# Fitting a nanobody to an anti-sigma factor antagonist

The nanobody covers a patch of an Actinomycetota anti-sigma factor antagonist where a strand near the N-terminus runs beside a helix. The surface mixes exposed charges with small and branched hydrophobic side chains.

Target sequence: MAAHSLSLEVDRREDGAPCLIVGGEIDLSTAPALEEAAGALLDERPNTLVLDFAGVPFCDSSGIGVLVRLYNRATVIGCRLVVRRPTVNVRGVLDMTSLTRVLRIDGDQPDASPTT

Starting nanobody: QVQLQESGGGLVMTGGSLRLSCAVSGRNSRDLNVAWFRQAPGKEREFVSGMYGITGKTYSADSVKDRFTISRDKTKNTVYLQMNSLKPEDTAVYYCAAKGKILYDSLSDPSLYKYWGQGTQVTVSS

This is the structural model for those sequences.
Amino acid sequence: MAAHSLSLEVDRREDGAPCLIVGGEIDLSTAPALEEAAGALLDERPNTLVLDFAGVPFCDSSGIGVLVRLYNRATVIGCRLVVRRPTVNVRGVLDMTSLTRVLRIDGDQPDASPTT
Amino acid sequence: QVQLQESGGGLVMTGGSLRLSCAVSGRNSRDLNVAWFRQAPGKEREFVSGMYGITGKTYSADSVKDRFTISRDKTKNTVYLQMNSLKPEDTAVYYCAAKGKILYDSLSDPSLYKYWGQGTQVTVSS
């Protein structure tokens, strides 16, 4: 059962609006954790749910599937699903799958973290 | 900064009930994973019951899972441990603890918890 883990943390504005801060790779082994956490936040019926992807270097088809399902759930309750600060690689996957046409994307990150 | 304060401990007869409270304060503290641990004299701190902050899923140690229930009131940002059918072996100092990251890993590992309360004594007499 050992697999990649996903770091998930919630930051809320004073009005209670949730931002789910995501860290790590989103793949088959970690996508369920993202879906469960984001789904629980959607059960609160917020006006907006922000997914902060600043810490997400990689998102595969499992992650895309989760985003599609979350978008559909959000739409049913009138919640705006926003992906904030995707990396260039993740933004490219969102573009390629046309999720950028339905999701709000905020604050794209600059390319590449510095390396030594 | 997150602070935790336990209350509700005391002396109770075998078979009795107590409800422990853990008041949690601090910005964004209502989404933290929170768990109860206990420590009897001369023993290691052991996991009692925990809750994932975002999902609300709960897990309890096998020795208590039919008798103790963890719950929370998000409005008051307070986590409770309802302890029923108490036995003398439940005598311990009970601590609440919190951590900021939600991983699908053990709630039961005390080394993963950043924030700890001061503890509240529960004594179960015959």
């Amino acid at each position: 059962m050992a697999a990649h883990s996903l770091s998930l943390e919630v930051d809320r504005r004073e009005d209670g609006a949730p931002c789910l801060i995501v860290g790590g790779e989103i793949d088959l082994s970690t996508a369920p954790a993202l879906e469960e956490a984001a789904g629980a936040l959607l059960d609160e019926r917020p006006n907006t749910l922000v997914l902060d992807f600043a810490g997400v270097p990689f998102c595969d088809s499992s992650g895309i599937g989760v985003l599609v399902r979350l978008y559909n759930r959000a739409t049913v309750i009138g919640c705006r699903l926003v992906v904030r600060r995707p990396t260039v690689n993740v933004r490219g996957v969102l573009d390629m799958t046309s999720l950028t046409r339905v999701l709000r994307i905020d604050g794209d990150q600059p390319d590449a973290s510095p390396t030594t | 900064q997150v602070q935790l304060q336990e209350s509700g401990g005391g002396l109770v007869m075998t078979g009795g009930s107590l409800r422990l409270s853990c008041a949690v304060s601090g910005r964004n503290s209502r989404d933290l994973n929170v768990a109860w641990f206990r420590q009897a004299p001369g023993k290691e701190r052991e996991f009692v019951s925990g809750m994932y902050g975002i999902t609300g899923k709960t897990y309890s140690a096998d020795s208590v899972k039919d008798r103790f229930t963890i719950s929370r009131d998000k409005t008051k940002n307070t986590v409770y441990l309802q302890m029923n059918s108490l036995k003398p072996e439940d005598t311990a100092v009970y601590y609440c603890a919190a951590k900021g990251k939600i991983l699908y890993d053990s709630l039961s590992d005390p080394s993963l918890y950043k924030y700890w309360g001061q503890g509240t004594q529960v004594t179960v007499s015959s």

The target's strand spans S7 to R12, following S5 and L6 in a loop, and its helix presents A33, E36, A37, A40 and L41. The binder's CDR1 meets the charged end of the strand, CDR2 lies mainly against the helix, and CDR3 reaches both.

All structures and outcomes here are predictions from modelled interfaces, not measurements. Each variant is made from and compared with the working design, the best so far. Target residues are always labelled as such, and all others belong to the nanobody, which is numbered sequentially rather than by an antibody scheme.

## 1. I102Y/L103N

Problem: In CDR3, I102 forms a backbone hydrogen bond with target L8, while L103 grazes target L6 and S7. What does I102Y/L103N do?

Solution: The variant underperforms in silico and is dropped. No reliable pose emerges, so the cause is unclear, although a bulky ring beside a polar amide could disturb the loop's fit along the strand.

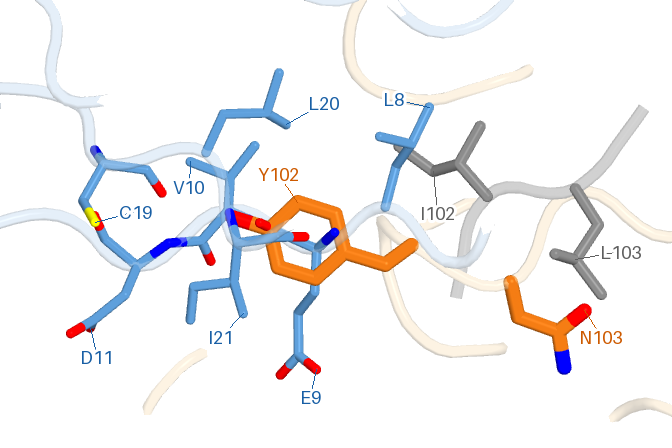
I102Y/L103N overlaid on the earlier pose near target L8 to D11, with old side chains gray, new ones orange and target residues blue. These views use one predicted model apiece and draw its polar contacts as dashes; a bond that most other predictions lack is treated as absent in the text.

## 2. R27F/D31Y

Problem: In CDR1, R27 forms a salt bridge with target D11, and D31 forms one with target R12 while resting on target V10. How does R27F/D31Y fare?

Solution: It is expected to reduce affinity and is set aside. The model finds no convincing placement, plausibly because neutral aromatic rings cannot replace either charge pair.

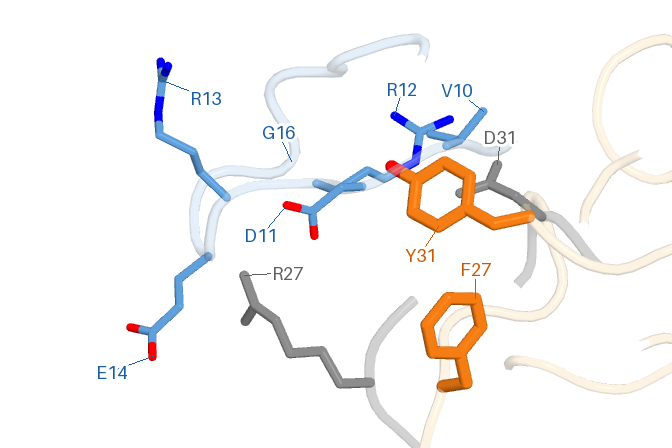
R27F/D31Y overlaid on the earlier pose near target V10, D11 and R12.

## 3. R27K/N28D

Problem: Beside R27's salt bridge, N28 hydrogen-bonds to target D11 and the backbone of target R12. What follows from R27K/N28D?

Solution: This pair underperforms in silico, and the starting design stays. Its pose is uncertain. Lysine preserves the positive charge, but aspartate lacks asparagine's hydrogen-bond donor and may repel target D11.

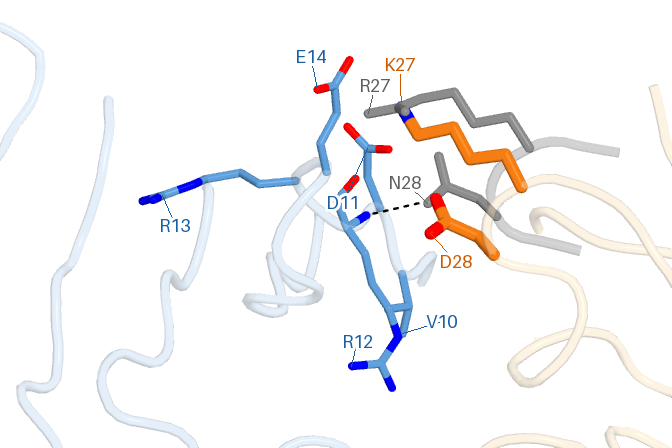
R27K/N28D near target D11 and R12.

## 4. D31A/Y104W

Problem: D31 pairs with target R12, while Y104 in CDR3 lies against target A33 and E36, hydrogen-bonding to the latter. What is the effect of D31A/Y104W?

Solution: Reduced affinity is predicted, so neither substitution is kept. No dependable pose is found. Losing the carboxylate, the tyrosine hydroxyl or both could be responsible.

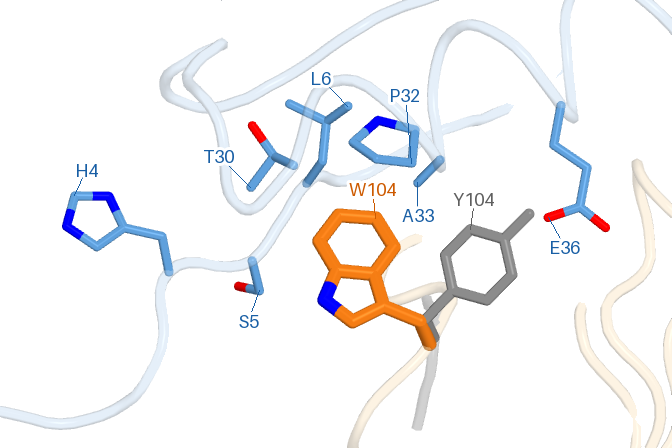
Y104W near target P32, A33 and E36.

## 5. R27K/N28D/G100R

Problem: R27 and N28 engage target D11 and R12, and G100 in CDR3 only brushes target E9. How does R27K/N28D/G100R compare?

Solution: It outperforms the start by a wide margin in silico and becomes the working design. R100 packs against target E9, K27 keeps the salt bridge, and D28 rests on target R12 despite lying near the like charge of target D11. Only G100R separates this from variant 3, so it earns the credit in this background. A long, positive side chain probably suits the acidic target E9.

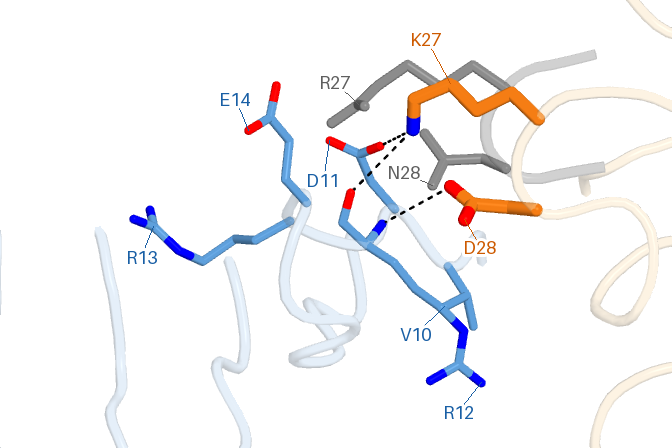
R27K/N28D beside target V10, D11 and R12.

## 6. D28R/Y52R/T55V

Problem: D28 sits near target D11 and against target R12. In CDR2, Y52 has no steady target contact and T55 touches target E36. What does D28R/Y52R/T55V do?

Solution: A large reduction in affinity is expected, and the variant is discarded. With no trustworthy pose, blame cannot be assigned, though adding two arginines may upset local charge or loop shape.

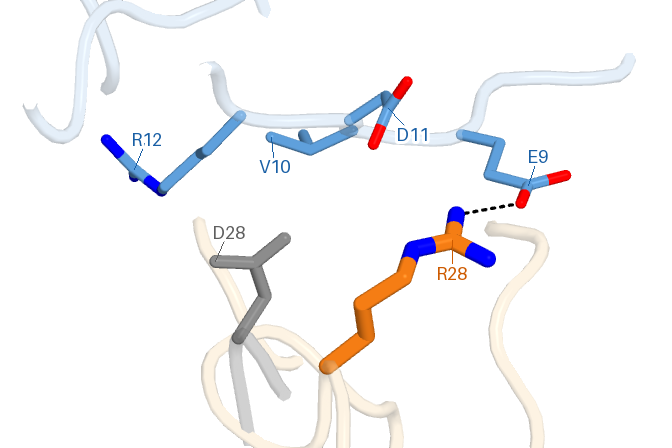
D28R near target D11 and R12.

## 7. D28N/T55S/I102Y

Problem: D28 rests on target R12, T55 on target E36, and I102 bonds backbone to backbone with target L8. What comes of D28N/T55S/I102Y?

Solution: The variant underperforms in silico and is not kept. S55 still touches target E36. Y102 retains the backbone bond, packs against target L8 and hydrogen-bonds to target E36. N28, however, only skims target D11 and R12, and that loosening may outweigh the gains.

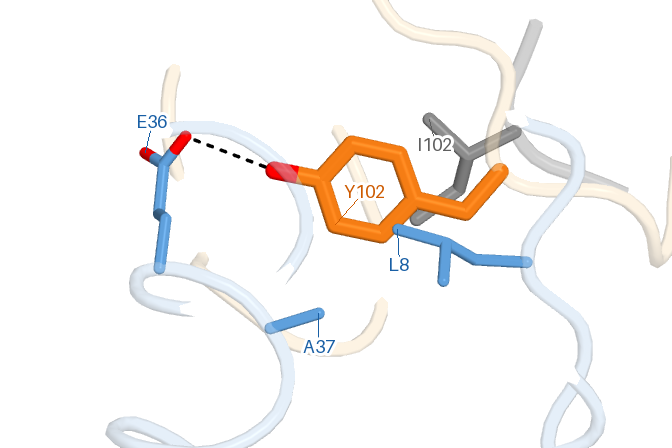
I102Y with target L8, E36 and A37.

## 8. D28T/K57T

Problem: D28 leans on target R12, and K57 in CDR2 packs and forms a salt bridge with target E36. How does D28T/K57T fare?

Solution: Affinity is expected to fall, leaving the working design unchanged. T28 hardly reaches target R12, and T57 offers target E36 only a hydrogen bond. D31 also stops packing against target R12. A new salt bridge from R30 to target E44 apparently cannot compensate.

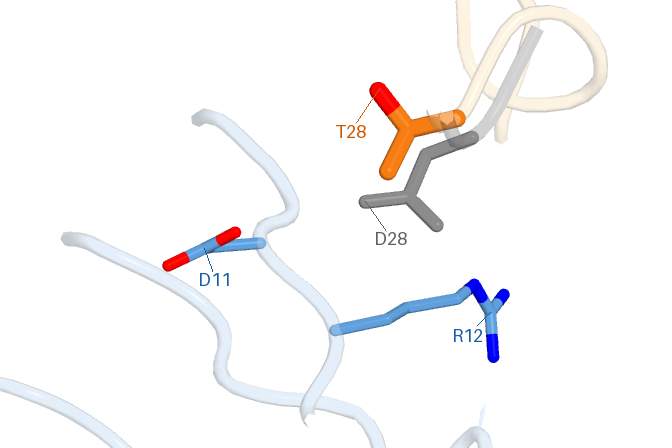
D28T beside target D11 and R12.

## 9. K27R/D31S/R100G

Problem: K27 pairs with target D11, D31 contacts target V10 and R12, and R100 lies against target E9. What happens with K27R/D31S/R100G?

Solution: It underperforms heavily in silico and is rejected. No reliable pose remains. Removing both the arginine that helped in variant 5 and the charge partner of target R12 is a likely explanation.

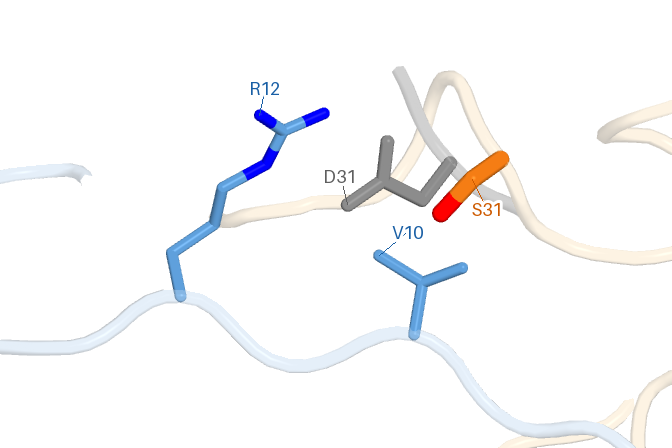
D31S near target V10 and R12.

## 10. K27R/I102M

Problem: K27 forms a salt bridge with target D11, and I102 meets target L8 through its backbone. What is the effect of K27R/I102M?

Solution: This pair is expected to enhance affinity and becomes the working design. R27 keeps the salt bridge and adds a hydrogen bond to the backbone of target R12. M102 keeps its backbone bond and also packs against target L8. Arginine's extra donors, methionine's flexible hydrophobic chain or both may help.

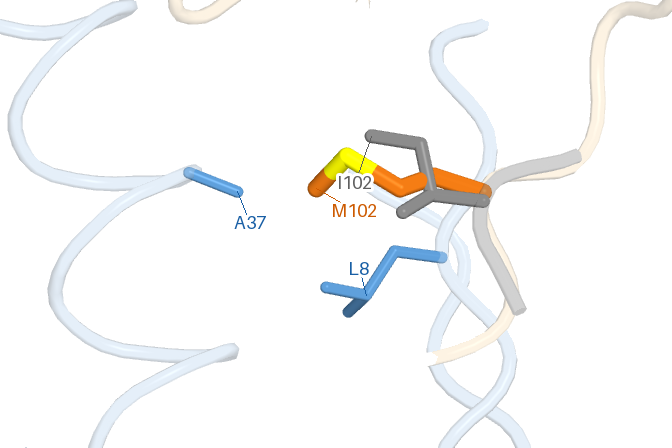
I102M with target L8 and A37.

## 11. T55V/L103S

Problem: T55 rests on target E36, and L103 now packs against target S7. What does T55V/L103S do?

Solution: It outperforms the working design in silico, and both substitutions carry forward. V55 contacts target A37 as well as E36, while S103 only grazes target S5, L6 and S7. Exchanging threonine's hydroxyl for a methyl may suit the alanine surface, and serine may suit the polar edge, but their contributions are not separated.

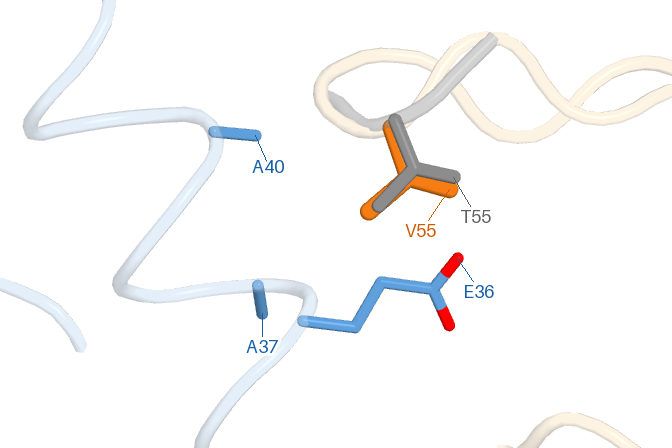
T55V against target E36, A37 and A40.

## 12. M102D/Y104I

Problem: M102 packs and backbone-bonds with target L8, while Y104 touches target A33 and hydrogen-bonds to target E36. How does M102D/Y104I compare?

Solution: Sharply reduced affinity is predicted, and the variant is dropped. The model cannot place it with confidence. Aspartate probably fits poorly against a leucine, and isoleucine cannot supply tyrosine's hydrogen bond.

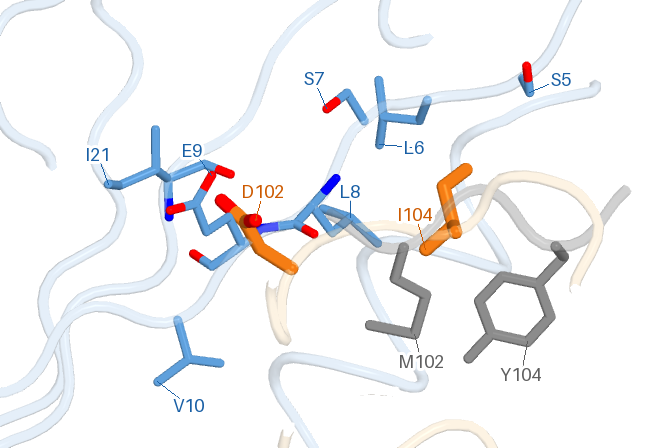
M102D/Y104I overlaid on the earlier pose near target S5 to V10.

## 13. D28R/I54L/S103L

Problem: D28 touches target R12, I54 in CDR2 nestles against target V10 and L41, and S103 skims target S5 to S7. What follows from D28R/I54L/S103L?

Solution: The variant underperforms in silico and is set aside. R28 forms a salt bridge with target D11, L54 adds target A37 and A40, L103 packs against target S7, and R30 meets target R12. D28's packing is gone, though, and D31 loses target V10. A less favorable seating of CDR1 may offset the additions.

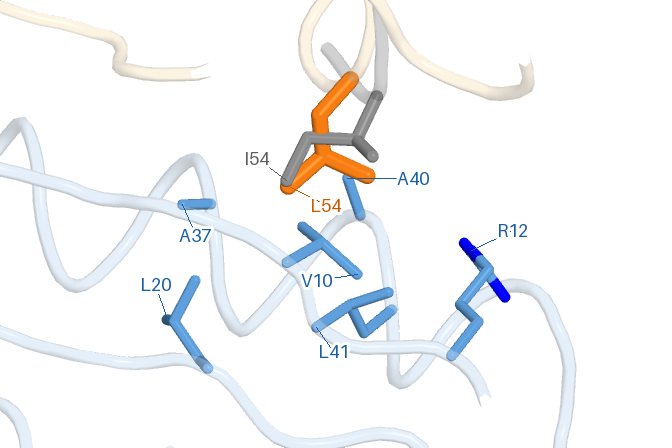
I54L among target V10, A37, A40 and L41.

## 14. V34M/S103L

Problem: V34 in CDR1 makes no steady target contact, and S103 lightly touches target S5 to S7. What comes of V34M/S103L?

Solution: It is expected to reduce affinity greatly and is not kept. M34 stays clear of the target, L103 packs against target S7, and R100 gains a salt bridge with target E9. Meanwhile D28 loses target R12 and V55 loses target A37. The larger side chains may shift the loops indirectly.

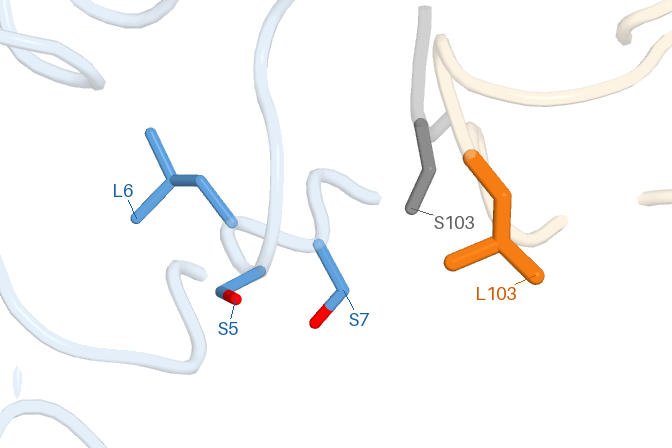
S103L beside target S5, L6 and S7.

## 15. I54L/R100H

Problem: I54 sits against target V10 and L41, and R100 against target E9. How does I54L/R100H fare?

Solution: The pair underperforms by a large margin in silico, so the working design stands. The pose shifts: H100 has no steady contact, and L54 leaves target V10 while touching target A37, A40 and L41. K101 pairs with target E9 and Y104 reaches target L8, but M102's backbone bond disappears, as does the packing of D28 on target R12 and D31 on target V10. Shorter, mostly neutral histidine may fail to hold CDR3 in place.

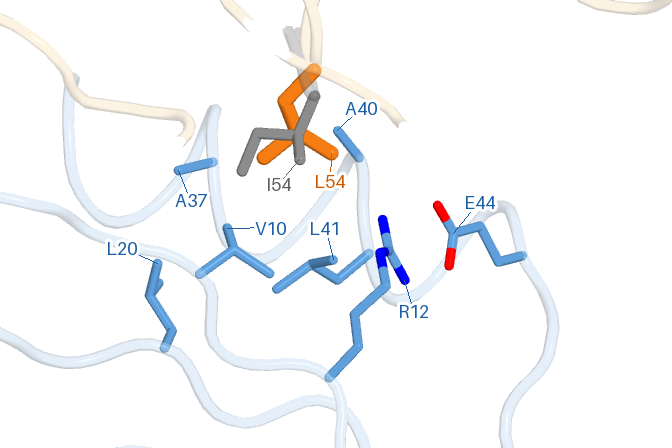
I54L near target V10, A37, A40 and L41.

## 16. D28R/S106P

Problem: D28 rests on target R12, and S106 in CDR3 has no steady target contact. What does D28R/S106P do?

Solution: A steep drop in affinity is expected, and the variant is discarded. R28 trades that packing for a salt bridge with target D11, R30 meets target R12, and P106 stays off the target. These contacts do not explain the size of the loss, though proline could constrain CDR3 unfavorably.

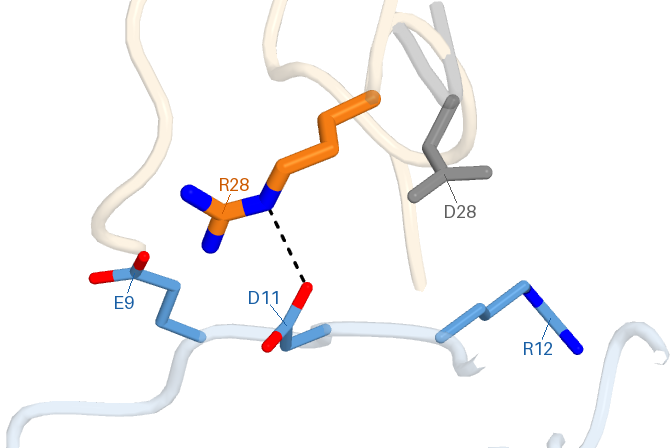
D28R near target E9, D11 and R12.

## 17. D31S/K101N

Problem: D31 packs against target V10 and R12 and forms a salt bridge with the latter, while K101 in CDR3 grazes target S7 to E9. What happens with D31S/K101N?

Solution: It strongly underperforms in silico and is dropped. No credible pose appears. Losing the salt bridge is a likely cause, although removing a positive charge near target E9 may contribute.

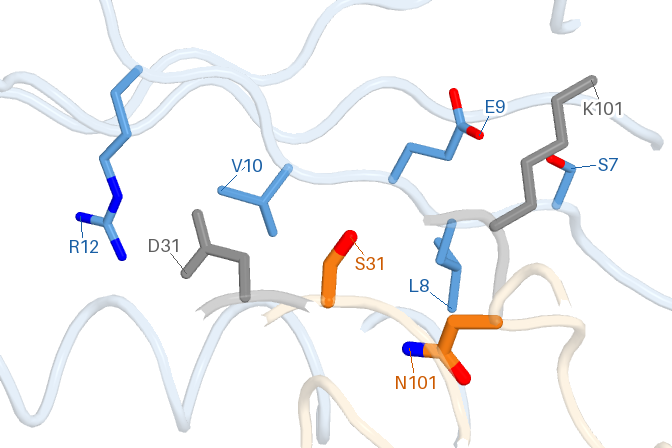
D31S/K101N near target S7 to V10 and R12.

## 18. D31N/K101A

Problem: Again D31 pairs with target R12 and K101 skims target S7 to E9. What is the effect of D31N/K101A?

Solution: Much lower affinity is predicted, and the working design is retained. The pose is again unreliable. Asparagine keeps aspartate's shape without its charge, suggesting that charge matters here, but K101A prevents a clean test.

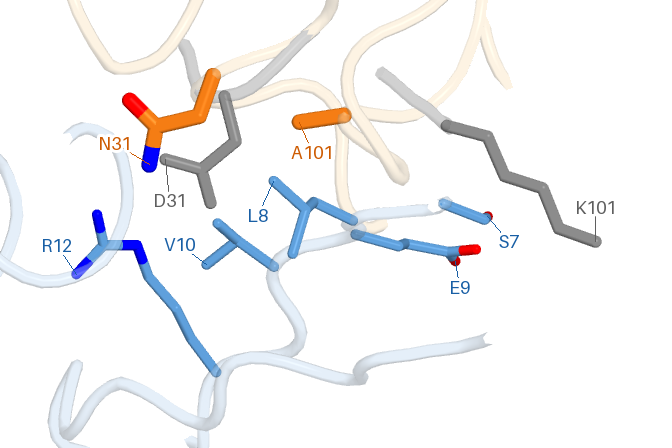
D31N/K101A overlaid on the earlier pose near target S7 to V10 and R12.

## The resulting design

Variant 11 is the best overall, differing from the start by N28D/T55V/G100R/I102M/L103S. It far outperforms the start in silico, with a moderately confident predicted interface.

Final nanobody: QVQLQESGGGLVMTGGSLRLSCAVSGRDSRDLNVAWFRQAPGKEREFVSGMYGIVGKTYSADSVKDRFTISRDKTKNTVYLQMNSLKPEDTAVYYCAAKRKMSYDSLSDPSLYKYWGQGTQVTVSS

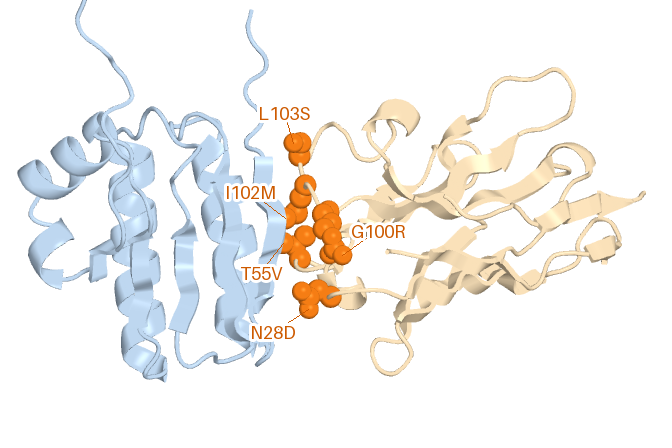
The final complex, with the target pale blue, the binder pale orange and side chains that differ from the start as orange spheres.

## What this target wants

Along the strand, the predictions favor a long, positive side chain against target E9, and R100 has the clearest support of any substitution. They also favor an acidic CDR1 facing target R12, with D28 packing and D31 forming a salt bridge. Every variant replacing D31 loses a reliable pose, though each carries other substitutions. R27 hydrogen-bonds to the backbone of target R12, but its salt bridge with target D11 is absent from the final model. Flexible, hydrophobic M102 packs against target L8 while keeping the backbone bond, with small, polar S103 beside it.

On the helix side, the models favor branched hydrophobic residues: I54 against target V10 and L41, and V55 against target E36 and A37. Target E36 takes a salt bridge from K57 and a hydrogen bond from Y104, which also covers target A33.

The predictions argue against removing these charge partners, replacing Y104, or placing arginine at binder position 28 or leucine at 54, although all were tested in combination. Extra contacts alone are a poor guide, since several variants gain a salt bridge and still underperform in silico.